# Mutating a nanobody against tRNA 2-thiouridine synthesizing protein A

The target was tRNA 2-thiouridine synthesizing protein A from *Thiohalomonas denitrificans*.

Target sequence: MVNWIQRMLSRKQEATVLAVPHTVTLPQTGEVTISRTLDCIGAACPRPQLLTMRVLDELEEGEVIELLSDNPATVETLPALMFSQGGTHMATLKRGDHWRIYMRKGVYEVPKKRF

Starting nanobody, numbered sequentially: QVQLVESGGGLVQAGGSLRLSCAASGRTSSIYVMGWFRQAQGKEREFVATINWSSGITYYTNSVKGRFTISRDDATNTVYLQMNSLKPEDTAIYYCAALVRGTDGAEGVITSLDYWGQGTQVTVSS

In silico complex, binder last:
């Protein structure tokens, strides 16, 4: 009984947000500091998208988040969401059985190459 | 590389309509989002509408919902923005933009590249 309730709750549980800064190296960007990590493993749409928008609203221009997902729909939709919401998709990296998606608050100020 | 060519801008009375077009050419097979942004005098560029190429999912900024419709012609790699019930506050330079899947050649890495048109002026007079 408890295990069944735990499975239902974990499937619907909110993603975890960790505010422990760390540094990662991204293709073509180099070293970046990650301000928040959003653990969305097991989360279904639209939860990762809504959480991303909420967290980015709390951040300052130029801050970067890392989102963990095992959901292909999340991997496919987050770059388009950033494009439409004034953020920047920096990279998506496959790490075994999940993806790490890197997104920055705001667009670069010179839109000649982007936006 | 991708080239974007806008057309359809102009001067129109409030309450009128315009249809913007944007034709994509070049290496268009990697396009996965196209859309429209606008920049009014003295303001930052803002999102207007986008369409996801594979899913057809659309997004609109709140101020244009119900008045603007984005659509795609698959055969010509062209997106349209039908703008109805135009208001003076819709006056802006409208830019077509495309988000293209980039790669650095590494397996399991996805990056994004964006391309922009030159812009077309839309002026709505009262």
């Amino acid at each position: 009984m408890v295990n069944w309730i735990q499975r239902m709750l974990s499937r619907k549980q909110e993603a975890t947000v960790l505010a422990v800064p760390h540094t990662v190296t991204l293709p073509q960007t180099g070293e970046v500091t990650i301000s928040r990590t959003l653990d969305c493993i097991g989360a279904a749409c639209p939860r990762p998208q809504l959480l991303t928008m909420r967290v980015l609203d709390e951040l300052e221009e130029g801050e970067v988040i890392e989102l963990l997902s095992d959901n292909p729909a999340t991997v496919e939709t987050l770059p388009a969401l950033m494009f439409s919401q004034g953020g920047t998709h920096m990279a998506t990296l496959k790490r075994g059985d999940h993806w790490r998606i890197y997104m920055r608050k705001g667009v670069y100020e010179v839109p000649k190459k982007r936006f | 590389q991708v080239q974007l060519v806008e057309s359809g801008g102009g001067l129109v009375q409030a309450g009128g309509s315009l249809r913007l077009s944007c034709a994509a050419s070049g290496r268009t097979s990697s396009i996965y989002v196209m859309g429209w942004f606008r920049q009014a005098q003295g303001k930052e560029r803002e999102f207007v509408a986008t369409i996801n190429w594979s899913s057809g999912i659309t997004y609109y900024t709140n101020s244009v919902k119900g008045r603007f419709t984005i659509s795609r012609d698959d055969a010509t790699n062209t997106v349209y923005l039908q703008m109805n019930s135009l208001k003076p506050e819709d006056t802006a330079i409208y830019y077509c933009a495309a988000l293209v899947r980039g790669t650095d050649g590494a397996e399991g890495v996805i990056t994004s590249l964006d391309y922009w048109g030159q812009g077309t002026q839309v002026t709505v007079s009262s």

All structures and effects below were predicted by computer, without experimental confirmation.

## Threonine 111 to glutamine

This mutant was predicted to leave the nanobody less able to bind. In the binder's CDR3 loop, Thr111 had only grazed the target's His89, Met90 and Ala91. The mutant could not be placed reliably, so the cause stayed unclear.

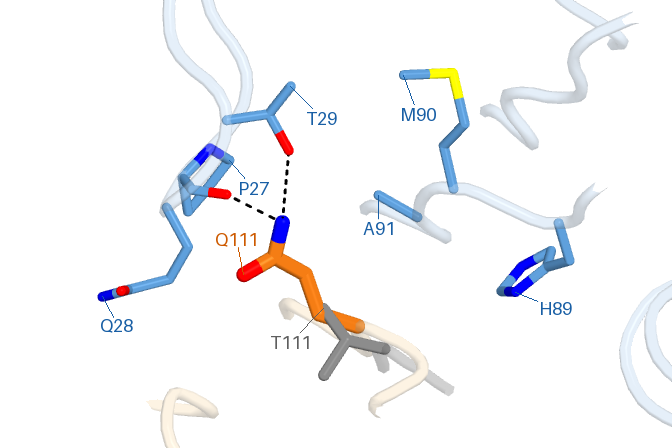
Threonine 111 (gray) to glutamine (orange), near the target's His89, Met90 and Ala91 (blue). Dashes in these pictures mark polar contacts in a single prediction; the text counts only contacts that most of the models share.

## Glycine 108 to tyrosine, valine 109 to serine

With these CDR3 mutations, the nanobody was expected to bind worse. Gly108 had shared a backbone hydrogen bond with target Lys94, while Val109 lay against target Pro27 and Leu93. No dependable pose emerged, but serine may have covered that nonpolar patch poorly.

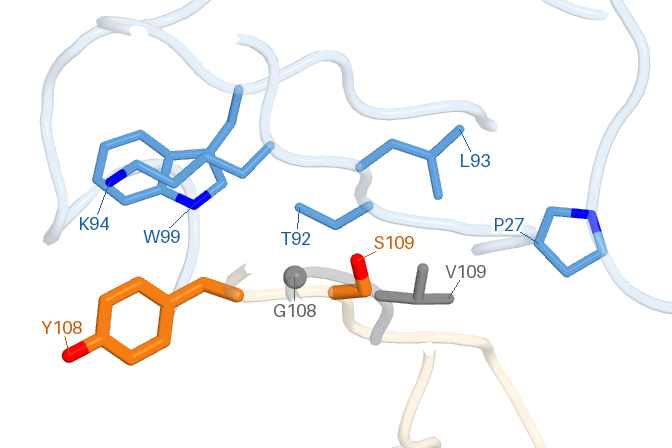
Glycine 108 to tyrosine and valine 109 to serine, near target Pro27, Leu93 and Lys94.

## Isoleucine 110 to valine

With valine at this CDR3 position, predicted affinity decreased relative to the starting design. Ile110 had hydrogen-bonded to target Thr92, backbone to backbone. That bond does not explain why trimming one side-chain carbon left the pose uncertain.

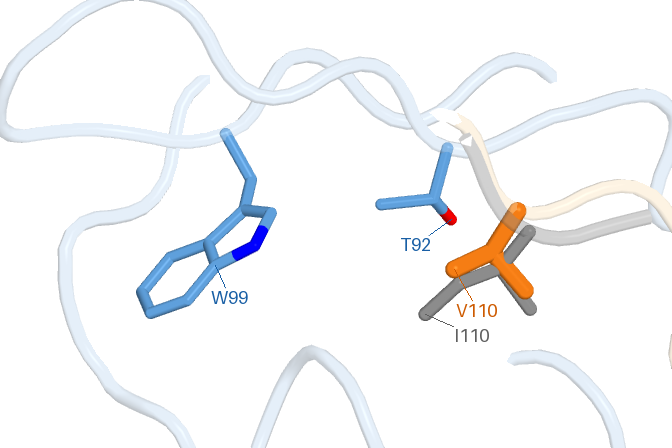
Isoleucine 110 to valine, beside target Thr92 and Trp99.

## Glycine 108 to glutamate, aspartate 114 to proline

The computed verdict on this CDR3 pair was a large gain, making it the best design so far. Glu108 kept the backbone bond to target Lys94, while Pro114 replaced aspartate's hydrogen bond to target Tyr108 with packing. The binder's Leu99 also reached that tyrosine, and its Trp116 hydrogen-bonded to the backbone of target Glu109.

Proline stiffens loops and sits well against aromatic rings, which may have helped, though neither mutation was tested alone. Both were carried forward.

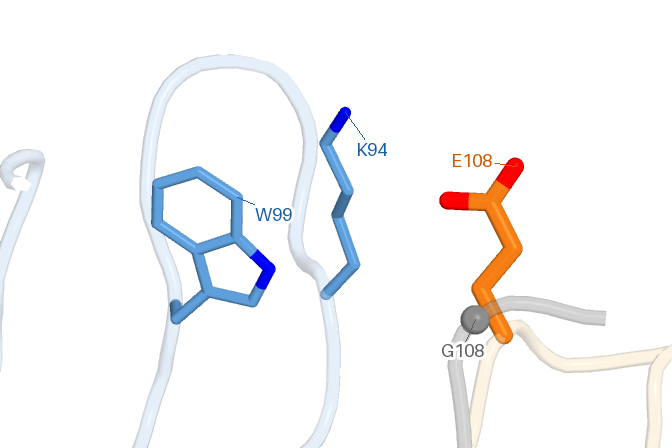
Glycine 108 to glutamate, beside target Lys94 and Trp99.

## Arginine 101 to glutamine, isoleucine 110 to leucine, serine 112 to aspartate, proline 114 to glycine

The prediction for these CDR3 mutations read as a probable large loss in affinity. Arg101 had formed a salt bridge with target Glu76, and Ser112 a hydrogen bond with target His89. The mutant had no trustworthy pose. Removing the positive charge or loosening the loop with glycine could have contributed.

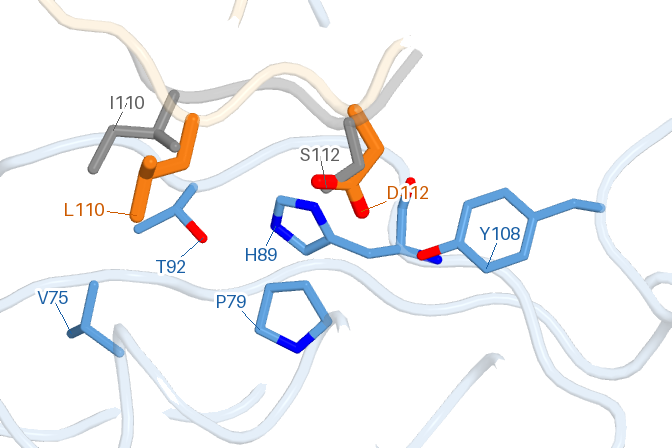
Serine 112 to aspartate and isoleucine 110 to leucine, overlaid on the earlier pose near target His89 and Thr92.

## Asparagine 52 to aspartate

This CDR2 mutant was predicted to leave the nanobody about as able to bind as before, and it was not kept. Neither side chain touched the target consistently, which probably made the added charge unimportant.

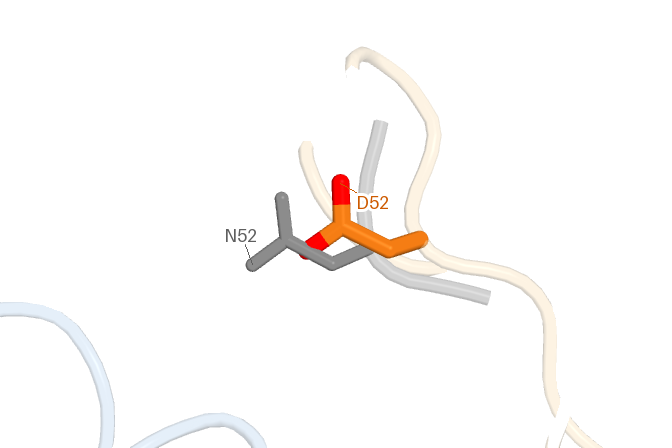
Asparagine 52 to aspartate, with no target residue close enough to draw.

## Alanine 98 to methionine, isoleucine 110 to arginine, serine 112 to alanine, proline 114 to methionine

With these CDR3 mutations, the nanobody was expected to bind far worse, and its placement became uncertain. Alanine lacks Ser112's hydroxyl, a likely partner for target His89, and methionine lacks the ring that Pro114 had set against target Tyr108. Either loss may have mattered.

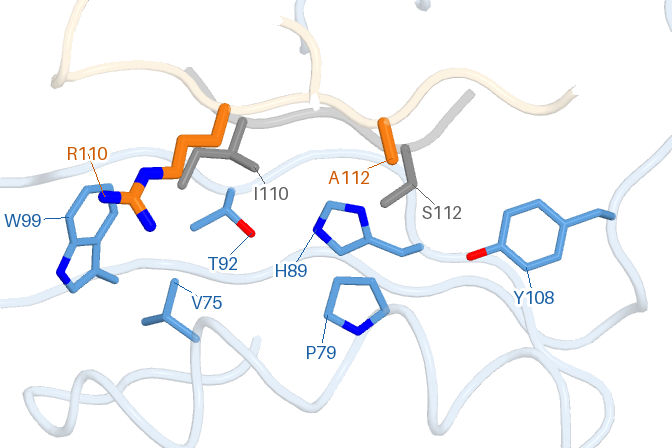
Isoleucine 110 to arginine and serine 112 to alanine, near target His89, Thr92 and Tyr108.

## Tyrosine 32 to phenylalanine, glutamate 107 to glycine

Modelled affinity fell sharply relative to the best design so far. In CDR1, Phe32 kept tyrosine's contact with target Pro79 and added Glu76, while CDR3 position 107 still only brushed target Lys94. However, the nanobody shifted, parting Ser112 from target His89 and Leu99 from target Tyr108. Glycine's flexibility may have let CDR3 rearrange.

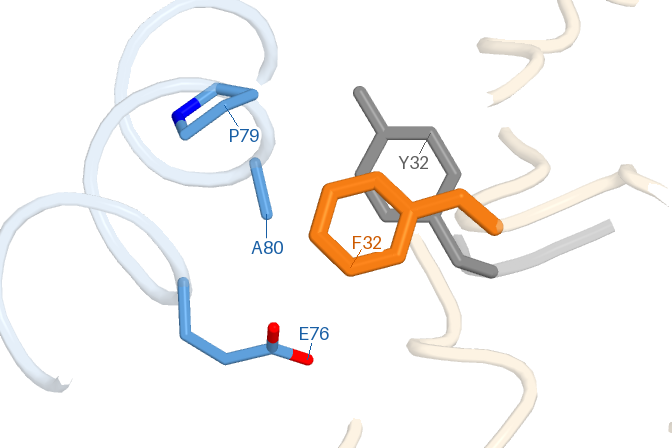
Tyrosine 32 to phenylalanine, beside target Glu76, Pro79 and Ala80.

## Tyrosine 32 to asparagine, leucine 99 to tyrosine, isoleucine 110 to lysine, threonine 111 to phenylalanine

The computed verdict was a large loss. Asn32 gave up target Pro79, and Lys110 lost the backbone bond to target Thr92. Tyr99 and Phe111 found new packing in a shifted pose, but binder positions 99 and 114 both left target Tyr108. The extra aromatic bulk may have displaced CDR3.

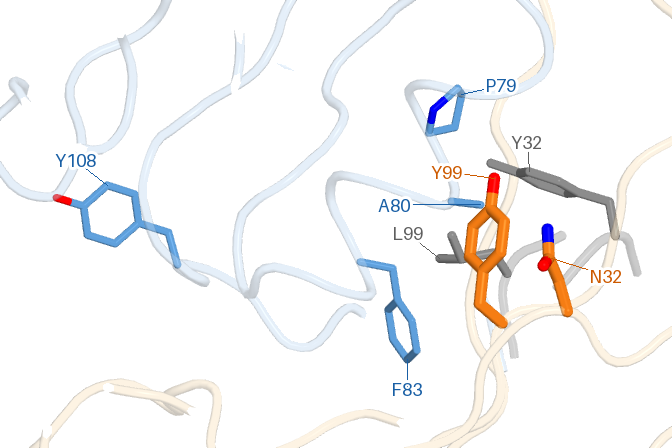
Leucine 99 to tyrosine and tyrosine 32 to asparagine, near target Pro79, Ala80 and Phe83.

## Leucine 99 to valine, aspartate 104 to asparagine, isoleucine 110 to leucine, serine 112 to asparagine

This CDR3 set read as a large loss in predicted affinity, with no reliable pose. Asp104 had lacked a steady partner, but Leu99 had bridged target Phe83 and Tyr108, perhaps beyond valine's reach. The mutations at 110 and 112 may also have disturbed hydrogen bonds to the target's strand.

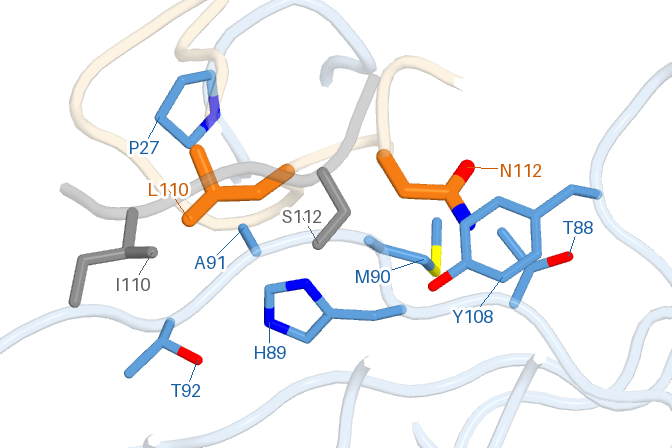
Serine 112 to asparagine and isoleucine 110 to leucine, overlaid on the earlier pose near target His89 and Thr92.

## Tyrosine 32 to phenylalanine, asparagine 52 to aspartate, glycine 102 to leucine, leucine 113 to glutamine

This mutant was predicted to leave the nanobody better able to bind, and all four mutations were kept. Phe32 rested on target Ala80 as well as Pro79, Asp52 grazed that alanine, and the binder's Thr111 settled against target Ala91. CDR3 positions 102 and 113 had no lasting contacts before or after.

Phenylalanine plausibly suited the nonpolar helix surface, but it had also appeared in a losing mutant and could not take the credit alone.

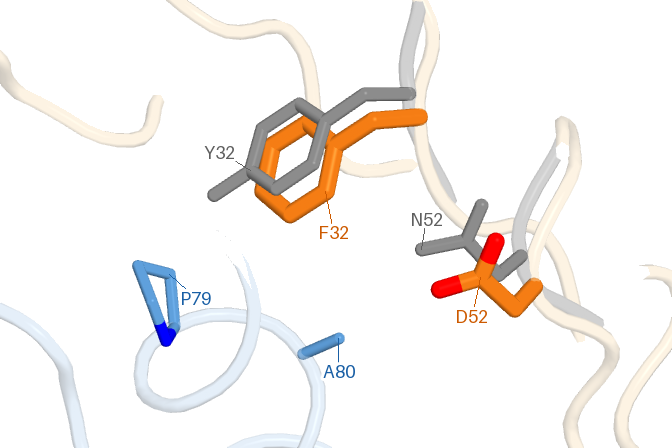
Tyrosine 32 to phenylalanine and asparagine 52 to aspartate, near target Pro79 and Ala80.

## Tyrosine 59 to leucine, arginine 101 to lysine, isoleucine 110 to glycine, serine 112 to asparagine

With these mutations, binding was expected to be far worse, and no pose was convincing. Tyr59 in CDR2 and Arg101 had only skimmed the target, whereas Ile110 and Ser112 had hydrogen-bonded to its Thr92 and His89. Disturbing that pair seemed the likelier cause.

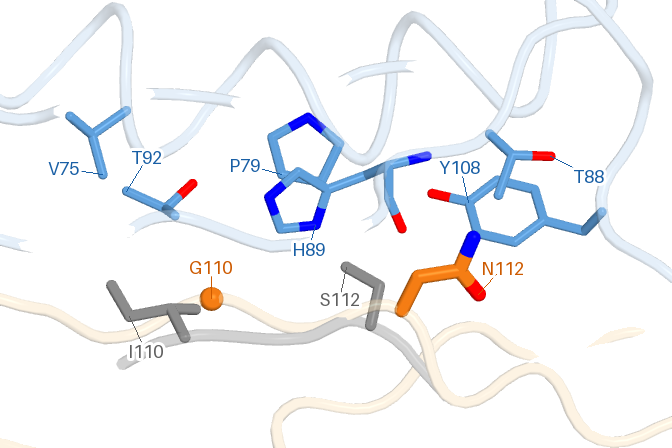
Serine 112 to asparagine and isoleucine 110 to glycine, overlaid on the earlier pose near target His89 and Thr92.

## Threonine 111 to phenylalanine

With phenylalanine here, predicted affinity dropped steeply relative to the best design so far. Thr111 had rested on target Ala91. Phe111 instead met target Pro79, His89 and Thr92, and the nanobody moved, pulling Phe32 off target Pro79 and Ala80, and Leu99 off target Phe83. Together with the glutamine mutant, this suggested little room at position 111.

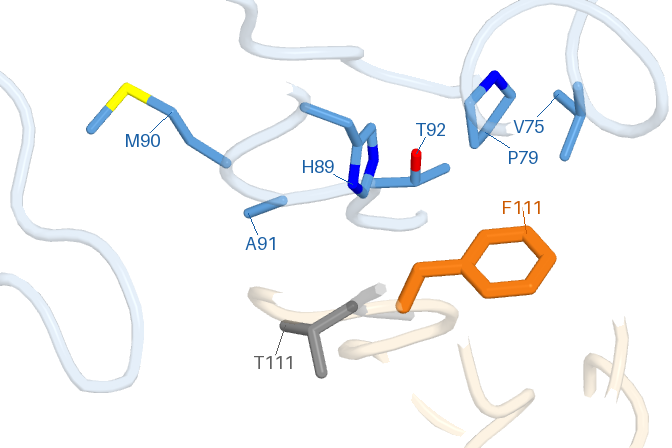
Threonine 111 to phenylalanine, among target Pro79, His89, Ala91 and Thr92.

## Serine 112 to aspartate

The computed verdict on aspartate alone was a large loss. Asp112 kept a hydrogen bond to target His89 but lost serine's packing against that histidine and target Tyr108. A carboxylate is costly to pull from water, and this site probably preferred a small, neutral hydroxyl.

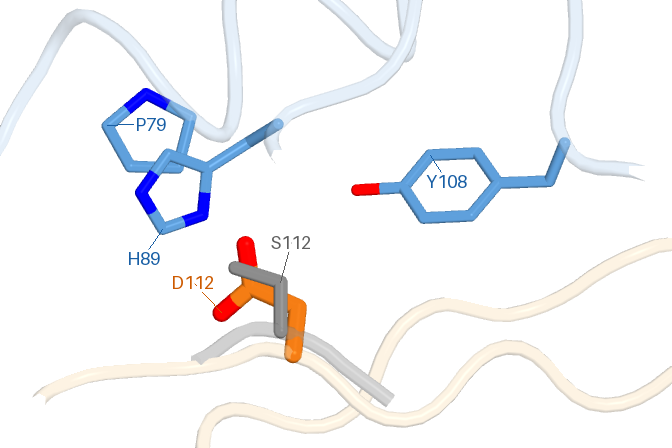
Serine 112 to aspartate, near target Pro79, His89 and Tyr108.

## Alanine 98 to arginine

The prediction for this CDR3 mutation read as a probable gain in affinity, and it was carried forward. Like alanine, Arg98 hardly touched target Phe83, so its own contacts did not explain the gain.

The effect may have been indirect. Phe32 traded target Ala80 for Glu76, Asp52 settled on target Ala80, and Leu99 reached target Pro79. Meanwhile, Thr50 lost its packing with target Phe83, as did Ser112 with target His89.

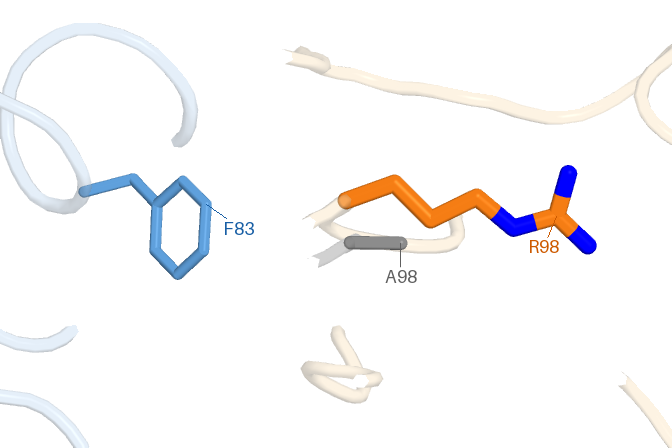
Alanine 98 to arginine, beside target Phe83.

## Phenylalanine 32 to leucine, isoleucine 110 to threonine, threonine 111 to serine, serine 112 to leucine

This mutant was predicted to be far less able to bind and could not be positioned with confidence. It removed the ring lying on target Glu76 and Pro79 and rewrote three residues along the target's strand. Leucine's inability to replace Ser112's side-chain hydrogen bonding may have contributed.

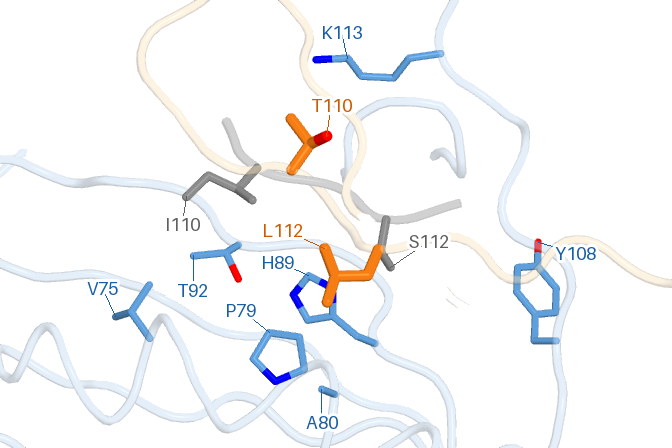
Isoleucine 110 to threonine and serine 112 to leucine, near target His89, Thr92 and Tyr108.

## Serine 54 to arginine, arginine 98 to alanine, arginine 101 to glutamate, glutamate 107 to aspartate

With these mutations, the nanobody was expected to bind worse. In CDR2, Arg54 turned serine's glancing contact with target Glu76 into a salt bridge, but Glu101 lost the existing one. Position 107 stayed marginal. Restoring Ala98 coincided with a reversal of the packing changes seen with arginine, and the new bridge apparently could not compensate.

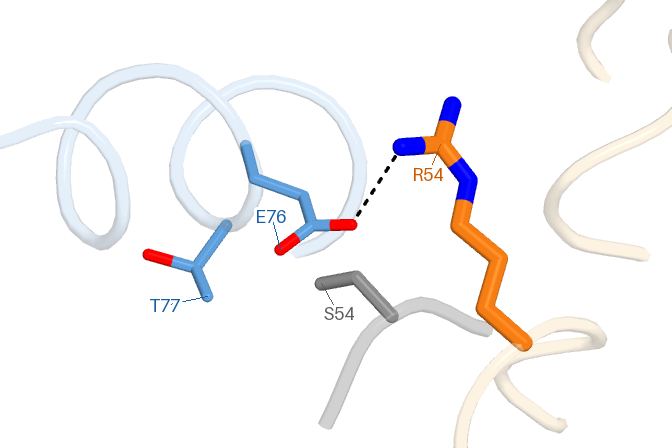
Serine 54 to arginine, beside target Glu76 and Thr77.

## The resulting design

The best design overall was predicted to bind far better than the start. It carried tyrosine 32 to phenylalanine, asparagine 52 to aspartate, alanine 98 to arginine, glycine 102 to leucine, glycine 108 to glutamate, leucine 113 to glutamine and aspartate 114 to proline.

Final sequence: QVQLVESGGGLVQAGGSLRLSCAASGRTSSIFVMGWFRQAQGKEREFVATIDWSSGITYYTNSVKGRFTISRDDATNTVYLQMNSLKPEDTAIYYCARLVRLTDGAEEVITSQPYWGQGTQVTVSS

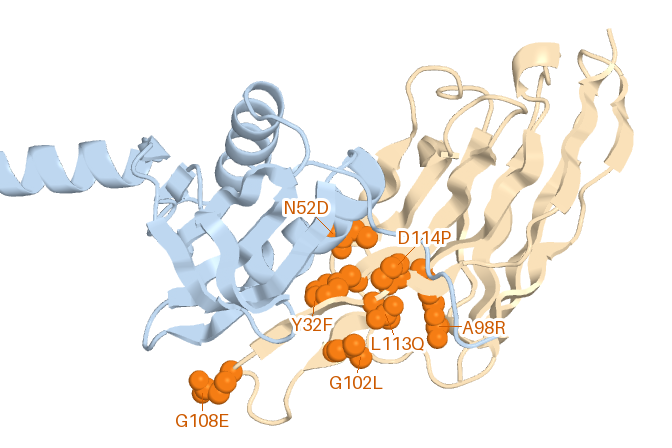
The final complex, with the target pale blue, the binder pale orange and mutated side chains as orange spheres.

The predictions favored nonpolar cover for the target's helix around Pro79, Ala80 and Phe83, supplied by the binder's Phe32, Val33, Phe37, Ala97, Leu99 and Trp116, with positive Arg101 facing target Glu76. Arginine was also preferred to alanine at binder position 98.

Along the target's strand, they favored backbone bonds from binder positions 108 and 110, nonpolar Val109 and Ile110, compact Thr111, and a small, neutral Ser112 at target His89. The binder's Leu99 and Pro114 lay against target Tyr108.

The mutations to avoid were added bulk at binder position 111, negative charge at 112 and even slight shortening of Ile110. Every mutant that altered those positions was predicted to bind worse.